The starting design was a 116-residue nanobody directed at a DUF4031 domain-containing protein, whose sequence here may represent a single domain.

Target: MAVYVDDMRAPYGRMVMCHMLADTDQELHAMAARIGVARRWHQKAGTPHSHYDICLSKRMKAVAAGAVEIGRPDVAALIQRKRAATANDGEA

Starting nanobody: QLQLVESGGGLVQAGGSMRLSCAASGSISGKVMGWHRQAPGKQRELVAAIFGGVTLYDDSVKGRFTISRDNTKNTVYLQMNSLKVEDTAVYYCARHEDDEPGSIYWGQGTQVTVSS

In silico complex, binder last:
Amino acid sequence: MAVYVDDMRAPYGRMVMCHMLADTDQELHAMAARIGVARRWHQKAGTPHSHYDICLSKRMKAVAAGAVEIGRPDVAALIQRKRAATANDGEA
Amino acid sequence: QLQLVESGGGLVQAGGSMRLSCAASGSISGKVMGWHRQAPGKQRELVAAIFGGVTLYDDSVKGRFTISRDNTKNTVYLQMNSLKVEDTAVYYCARHEDDEPGSIYWGQGTQVTVSS
Repeated sequence: MAVYVDDMRAPYGRMVMCHMLADTDQELHAMAARIGVARRWHQKAGTPHSHYDICLSKRMKAVAAGAVEIGRPDVAALIQRKRAATANDGEA
Repeated sequence: QLQLVESGGGLVQAGGSMRLSCAASGSISGKVMGWHRQAPGKQRELVAAIFGGVTLYDDSVKGRFTISRDNTKNTVYLQMNSLKVEDTAVYYCARHEDDEPGSIYWGQGTQVTVSS
């Protein structure tokens, strides 16, 4: 049970952001509240792709609070793991 | 009113070293501090950031640059080793705020020029 942050990306719209993901939405929302990230940055709720878009300051604070830094292959593996864990993955 | 003052820039030969300092007029404790750079004709880009014991580096500088801070002196440092011509830029000290979408207080910048 963990929260993850990926690499900082080229501008997402007008801002440079990364994704913050977790094993569950409950853990994700708890970290977002802890580091002060508003719910409007939460995307794709209730799916394996559920994440927040966060800026550099929030990324650094998430890591200091125990978030695990991951690369692109690790993000793909996380999403597959979350997809396999839900009852609905077998129906898609 | 926060003021960030960079120092230590100048001219250096490729392969050389340089240390930048950023003196803050207010506390940097509990703040995300960073160094950014802007080369001619390019966008300003993150070089390194530090928060507590956590650091982050751009891939192009990993292993060559080290960010550090002294909270008692309200100062952030960037040690730059094995400098390359492509490191030539104006280097800016920054304090990254917690607000949305993440405001940045910038220093005035210090020129670093690496000659071949």

Residues are numbered sequentially along each chain, not by an antibody scheme. All structures and outcomes below were computed by a predictive model, and none was confirmed by experiment.

The nanobody sat against the target helix spanning Leu56 to Ala64. Binder Val32 in CDR1 and Ala49, Phe51, Val54 and Leu56 in CDR2 surrounded target Met60, while binder Leu46 and His96 rested on target Leu56. In CDR3, Asp98 paired with target Lys61, and Glu100 and Pro101 reached a neighbouring patch containing target Trp41 and Met15.

## Candidate 1

Glu100Asn replaced a binder glutamate that formed a salt bridge with target Arg40 and both hydrogen-bonded and packed with Trp41. The model found this candidate more likely to bind, and it became the parent, the design on which further mutations were made. Asn100 stayed against target Trp41, met Ile54 and hydrogen-bonded to the backbone of Asp53 and Cys55. A short amide probably suited that backbone well enough to outweigh the lost salt bridge.

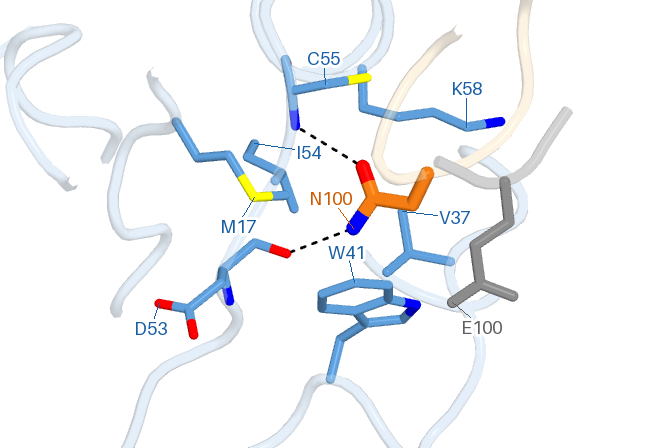
Glu100Asn, with the old side chain gray, the new one orange and target residues including Trp41, Asp53 and Cys55 blue. Each close-up shows one of several predicted models, with close polar atoms joined by dashes; the text follows the consensus of the predictions, so the two can differ.

## Candidate 2

Asn100Ile put a hydrophobic side chain where asparagine had bonded to the target backbone. Binding was predicted to be less likely, so Asn100 stayed. Isoleucine kept only the contact with target Trp41. Its side chain cannot form hydrogen bonds, which suggested that packing alone was a poor substitute here.

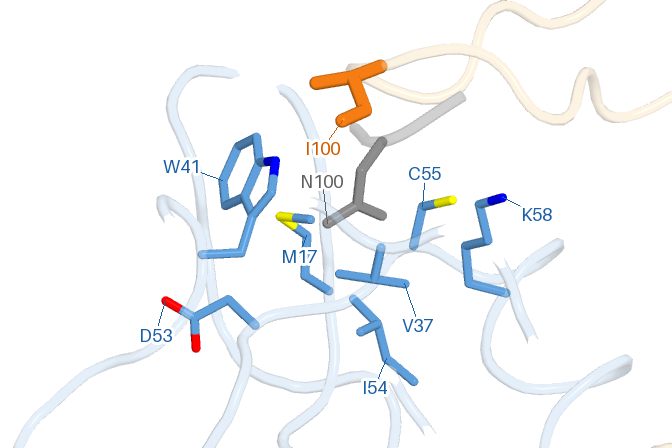
Asn100Ile beside target Trp41, Asp53, Ile54 and Cys55.

## Candidate 3

Gly30Glu, Val54Ala and Asp98Arg came together. In the parent, Gly30 grazed target Lys61, Val54 covered Met60, Val63 and Ala64, and Asp98 bonded with Ser57, Lys58 and Lys61. By the model, the candidate was far less likely to bind, and it was dropped. No reliable pose emerged. Arginine may have been repelled by the target lysines, though its effect was not isolated.

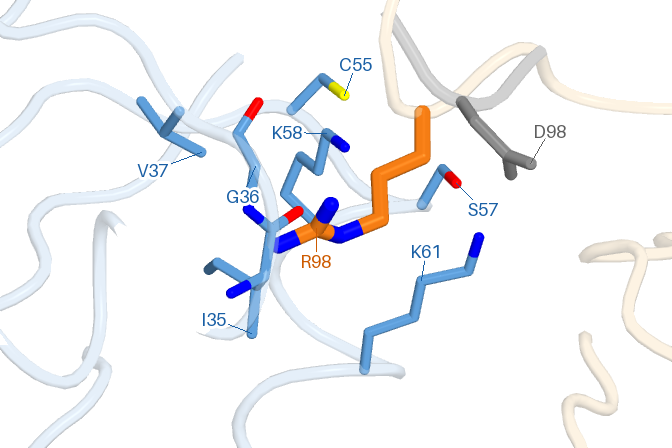
Asp98Arg, laid onto the parent's pose, near target Ser57, Lys58 and Lys61.

## Candidate 4

Ile50Leu altered a CDR2 residue that only brushed target Met60. The predicted likelihood of binding was essentially unchanged, and the parent was kept. Leucine was just as peripheral, so the exchange of similar side chains probably mattered little to the interface.

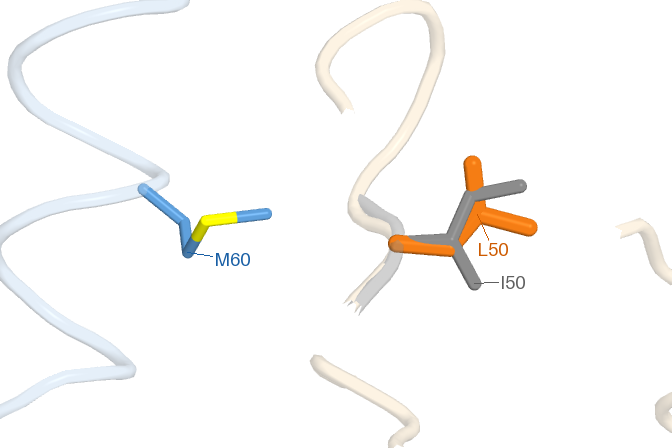
Ile50Leu with target Met60.

## Candidate 5

The mutations were Phe51Tyr, Gly53Asp and Pro101Tyr. Binder Phe51 had lain across target Met60, Lys61 and Ala64, Gly53 had no consistent contact, and Pro101 touched target Tyr12, Met15, Met17 and Trp41. This candidate was more likely to bind, by the model, and became the parent.

Tyr51 kept the same helix contacts, binder Asp53 had no steady partner, and Tyr101 packed only against target Trp41. Binder Asp59 gained a salt bridge to target Arg9, while Asn100 shifted its hydrogen bonds to target Trp41 and the Ala38 backbone. These mixed changes did not reveal which mutation helped.

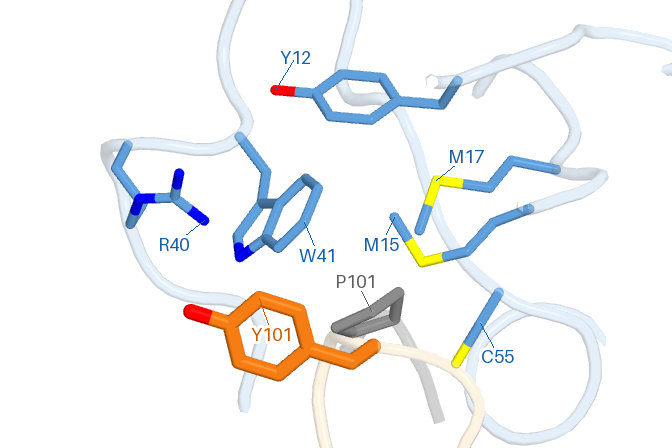
Pro101Tyr among target Tyr12, Met15, Met17 and Trp41.

## Candidate 6

Ile50Phe, Tyr51Gly and Asp99Gly changed the binder's ring on the helix and two marginal residues, Ile50 near target Met60 and Asp99 near Cys55, Ser57 and Lys58. The model rated binding far less likely. Gly51 scarcely reached target Met60, and binder Ala49 lost that contact too. Positions 50 and 99 remained marginal, making the missing ring the likeliest cause.

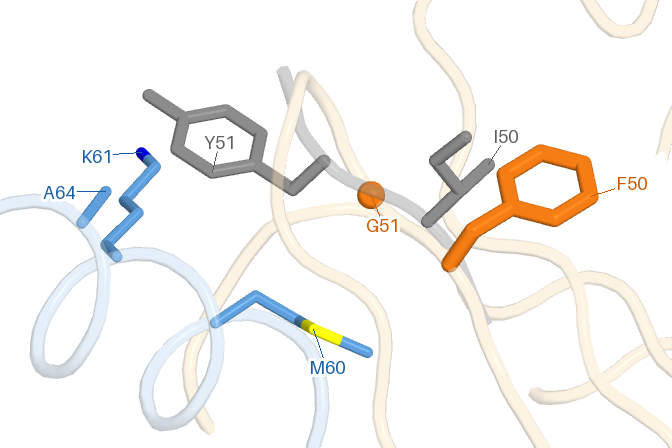
Tyr51Gly and Ile50Phe by target Met60, Lys61 and Ala64.

## Candidate 7

Thr55Val, Asp98Leu and Gly102Glu were combined. The parent's Asp98 formed salt bridges with target Lys58 and Lys61, whereas Thr55 skimmed target Met60 and Gly102 skimmed Cys55. The result was less likely to bind in the model. Leu98 lay against target Ser57 and made a backbone hydrogen bond with Lys58, while the other new residues hardly engaged. Losing the charge pairs plausibly contributed.

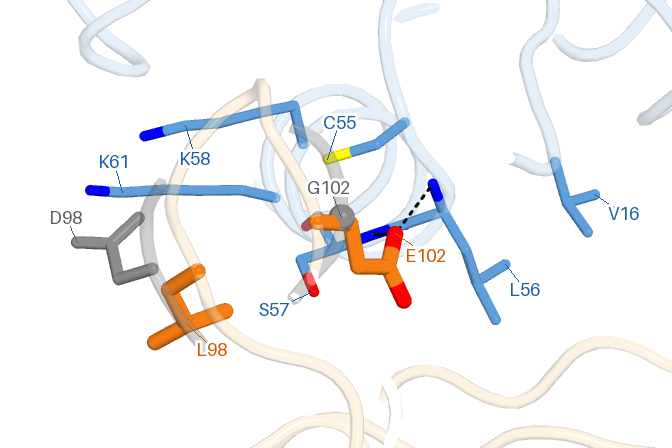
Asp98Leu and Gly102Glu with target Cys55, Ser57, Lys58 and Lys61.

## Candidate 8

Tyr51Asp alone replaced the binder's ring over target Met60, Lys61 and Ala64. Modelled binding became far less likely. Asp51 retained only Met60, and binder Val54 lost its hold on target Val63 and Ala64. Despite the nearby lysine, this site appeared to need a broad packing surface more than a negative charge.

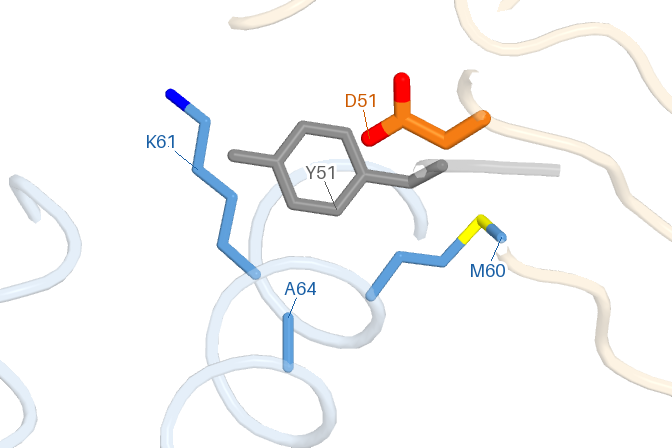
Tyr51Asp facing target Met60, Lys61 and Ala64.

## Candidate 9

Tyr51Phe restored the original ring on the helix, while Asn100Tyr and Tyr101Asp replaced the binder residues lying against target Trp41. The model judged this combination less likely to bind. Phe51 packed as tyrosine had, and Tyr100 met target Met17, Val37 and Trp41 and bonded to the Asp53 backbone. Asp101 no longer touched Trp41, a possible cost that could not be separated from the other mutations.

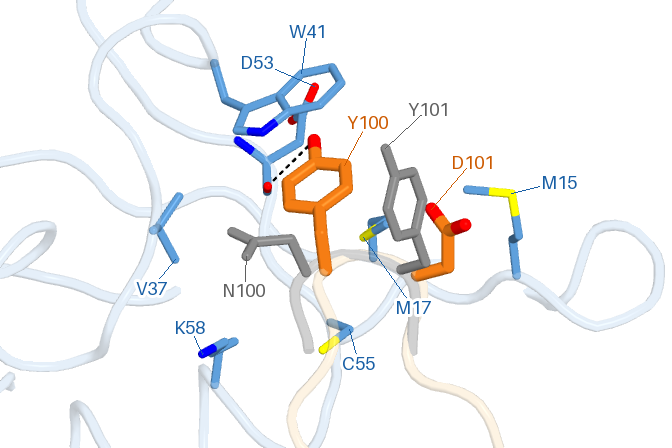
Asn100Tyr and Tyr101Asp near target Met17, Val37, Trp41 and Asp53.

## Candidate 10

Ala49Leu, Tyr51Glu and His96Leu all affected binder residues facing the helix: Ala49 and Tyr51 touched target Met60, and His96 touched target Leu56. The candidate was computed to be far less likely to bind. It could not be placed with confidence, so contacts offered no explanation, although exchanging the ring for an acid echoed Tyr51Asp.

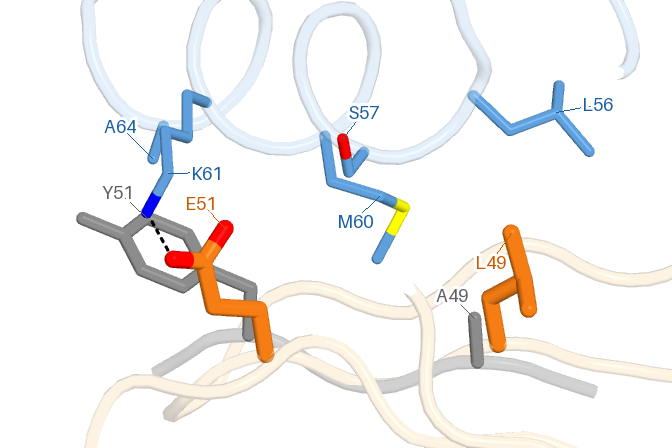
Tyr51Glu and Ala49Leu with target Leu56, Met60, Lys61 and Ala64.

## Candidate 11

Ile50Val, Asp98Ser and Asp99Gly removed the binder's partner for target Lys58 and Lys61 and trimmed the lightly engaged Ile50 and Asp99. Binding was less likely, according to the model. Ser98 made a backbone hydrogen bond with target Lys58 but could not supply salt bridges. As with Asp98Leu, the lost charge was a reasonable suspect.

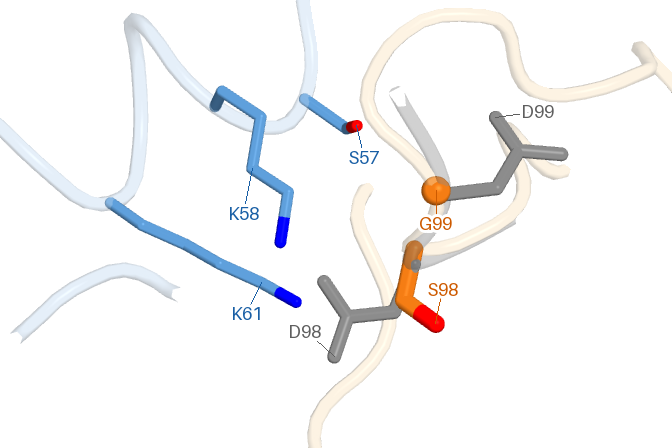
Asp98Ser and Asp99Gly beside target Ser57, Lys58 and Lys61.

## Candidate 12

Tyr51Glu and Leu56Ile changed binder residues resting on target Met60, and Asp98Tyr replaced the acid paired with the target lysines. The prediction made this candidate far less likely to bind and gave no dependable pose. Losing both the ring at 51 and the acid at 98 may have been responsible.

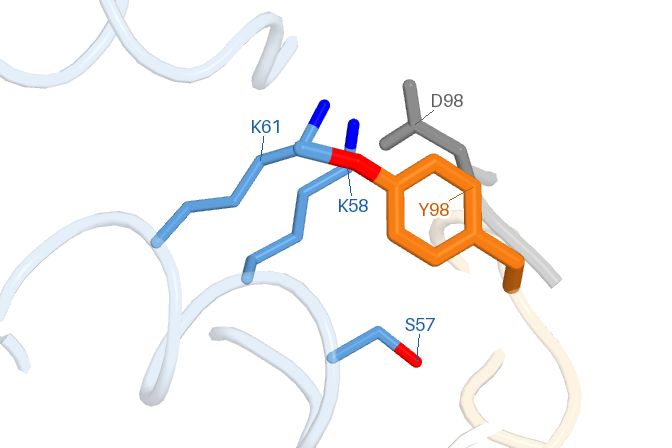
Asp98Tyr with target Ser57, Lys58 and Lys61.

## Candidate 13

His96Ser, Tyr101Leu and Gly102Arg all fell in CDR3, where His96 had contacted target Leu56, Tyr101 had met Trp41 and Gly102 had grazed Cys55. By the model, binding was far less likely. Leu101 still touched target Trp41 and Arg102 reached Cys55 and Leu56, but Ser96 lost the histidine's packing. That loss, or reduced loop flexibility without glycine, might have contributed.

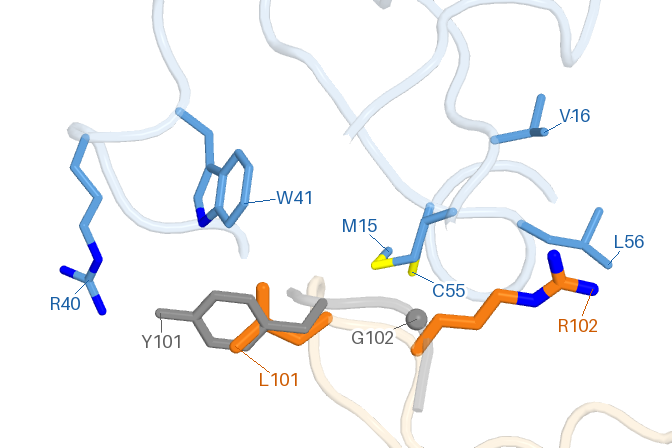
Tyr101Leu and Gly102Arg near target Trp41, Cys55 and Leu56.

## Candidate 14

Ala49Leu and Ile50Met altered binder residues on and near target Met60, and Asn100Gly removed the amide at target Ala38 and Trp41. The model found the candidate less likely to bind. Gly100 had almost no contact. Leu49 reached target Leu56, while binder Leu46 and His96 lost it, so crowding and the missing amide were both plausible causes.

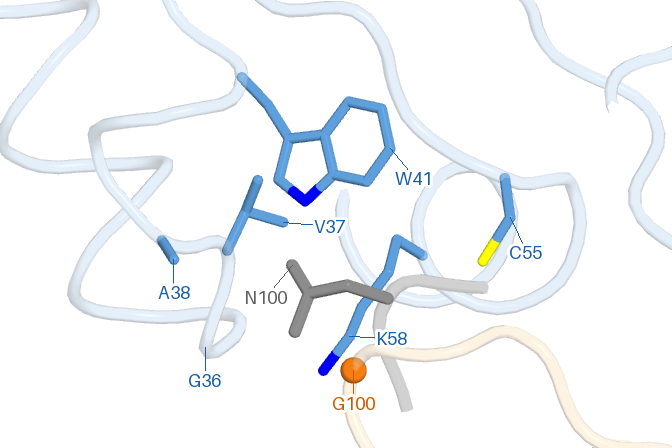
Asn100Gly among target Val37, Ala38 and Trp41.

## Candidate 15

Gly102Val added a side chain where the binder had only skimmed target Cys55. This made binding less likely in the model. Val102 packed against target Met15, and Asn100 regained hydrogen bonds to the target backbone at Asp53 and Cys55. These gains did not explain the decline; perhaps the loop needed glycine's conformational freedom.

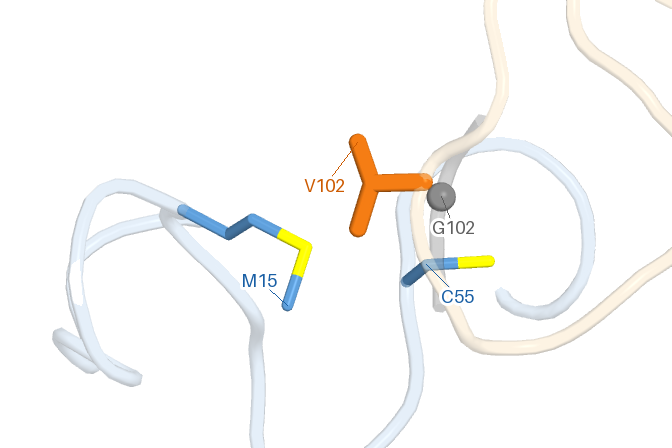
Gly102Val with target Met15 and Cys55.

## Candidate 16

Val54Met, Asp98Gln and Asn100Phe changed binder contacts with, respectively, the target's Met60 patch, its Lys58 and Lys61, and its Ala38 and Trp41. The candidate was predicted to be far less likely to bind. Met54 kept valine's partners, but Gln98 made no salt bridges, and Phe100 lay against target Met17 and Trp41 without hydrogen bonds. The polar losses may have added up.

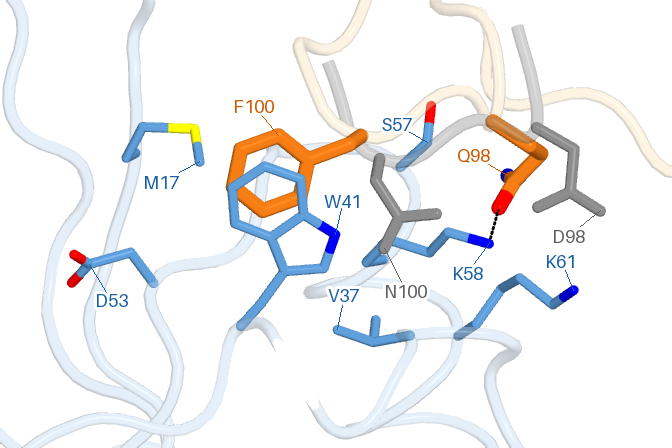
Asn100Phe and Asp98Gln by target Met17, Trp41, Lys58 and Lys61.

## Candidate 17

Lys31Tyr, Val32Thr and Ser103Leu were made on the parent, still candidate 5. Of the old binder residues, only Val32 consistently touched the target, at Ser57 and Met60. The model rated this candidate more likely to bind, and it became the parent.

Thr32 kept valine's contacts, while Tyr31 and Leu103 had no steady partners. Binder Asp99 gained a backbone hydrogen bond with target Ser57, and Asn100 engaged target Val37 and the Asp53 backbone, although the salt bridge to target Arg9 disappeared. The benefit may have come indirectly through loop positioning, and no single mutation could be credited.

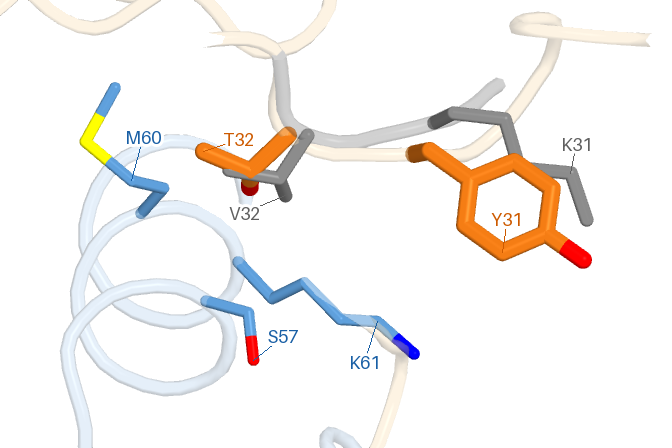
Val32Thr and Lys31Tyr near target Ser57, Met60 and Lys61.

## The resulting design

Candidate 17 was the best overall and, by the model, far more likely to bind than the start. It had a confidently predicted interface and carried Lys31Tyr, Val32Thr, Phe51Tyr, Gly53Asp, Glu100Asn, Pro101Tyr and Ser103Leu.

Final nanobody: QLQLVESGGGLVQAGGSMRLSCAASGSISGYTMGWHRQAPGKQRELVAAIYGDVTLYDDSVKGRFTISRDNTKNTVYLQMNSLKVEDTAVYYCARHEDDNYGLIYWGQGTQVTVSS

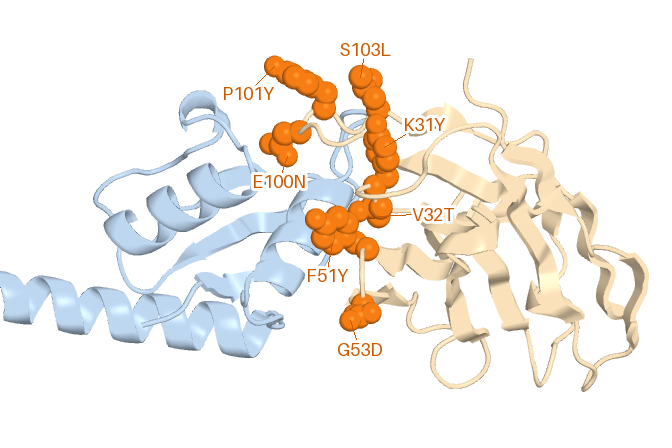
The final complex, with the target pale blue, the binder pale orange and side chains differing from the start as orange spheres.

The predictions favored a largely nonpolar cradle around target Met60, formed by an aromatic ring at binder position 51 with Thr32, Ala49, Val54 and Leu56, while binder Leu46 and His96 covered target Leu56. In CDR3 they favored a small amide at 100, able to lie against target Trp41 and bond to the nearby backbone, and glycine at 102. An acid at 98 for target Lys58 and Lys61 also appeared useful, as did Tyr101, which in the final design met target Trp41 and hydrogen-bonded to Arg40, though both positions were only varied alongside others.

The clearest things to avoid were a small acid in place of the ring at 51, a purely hydrophobic side chain at 100 and valine at 102. Extra contacts did not by themselves make predicted binding more likely.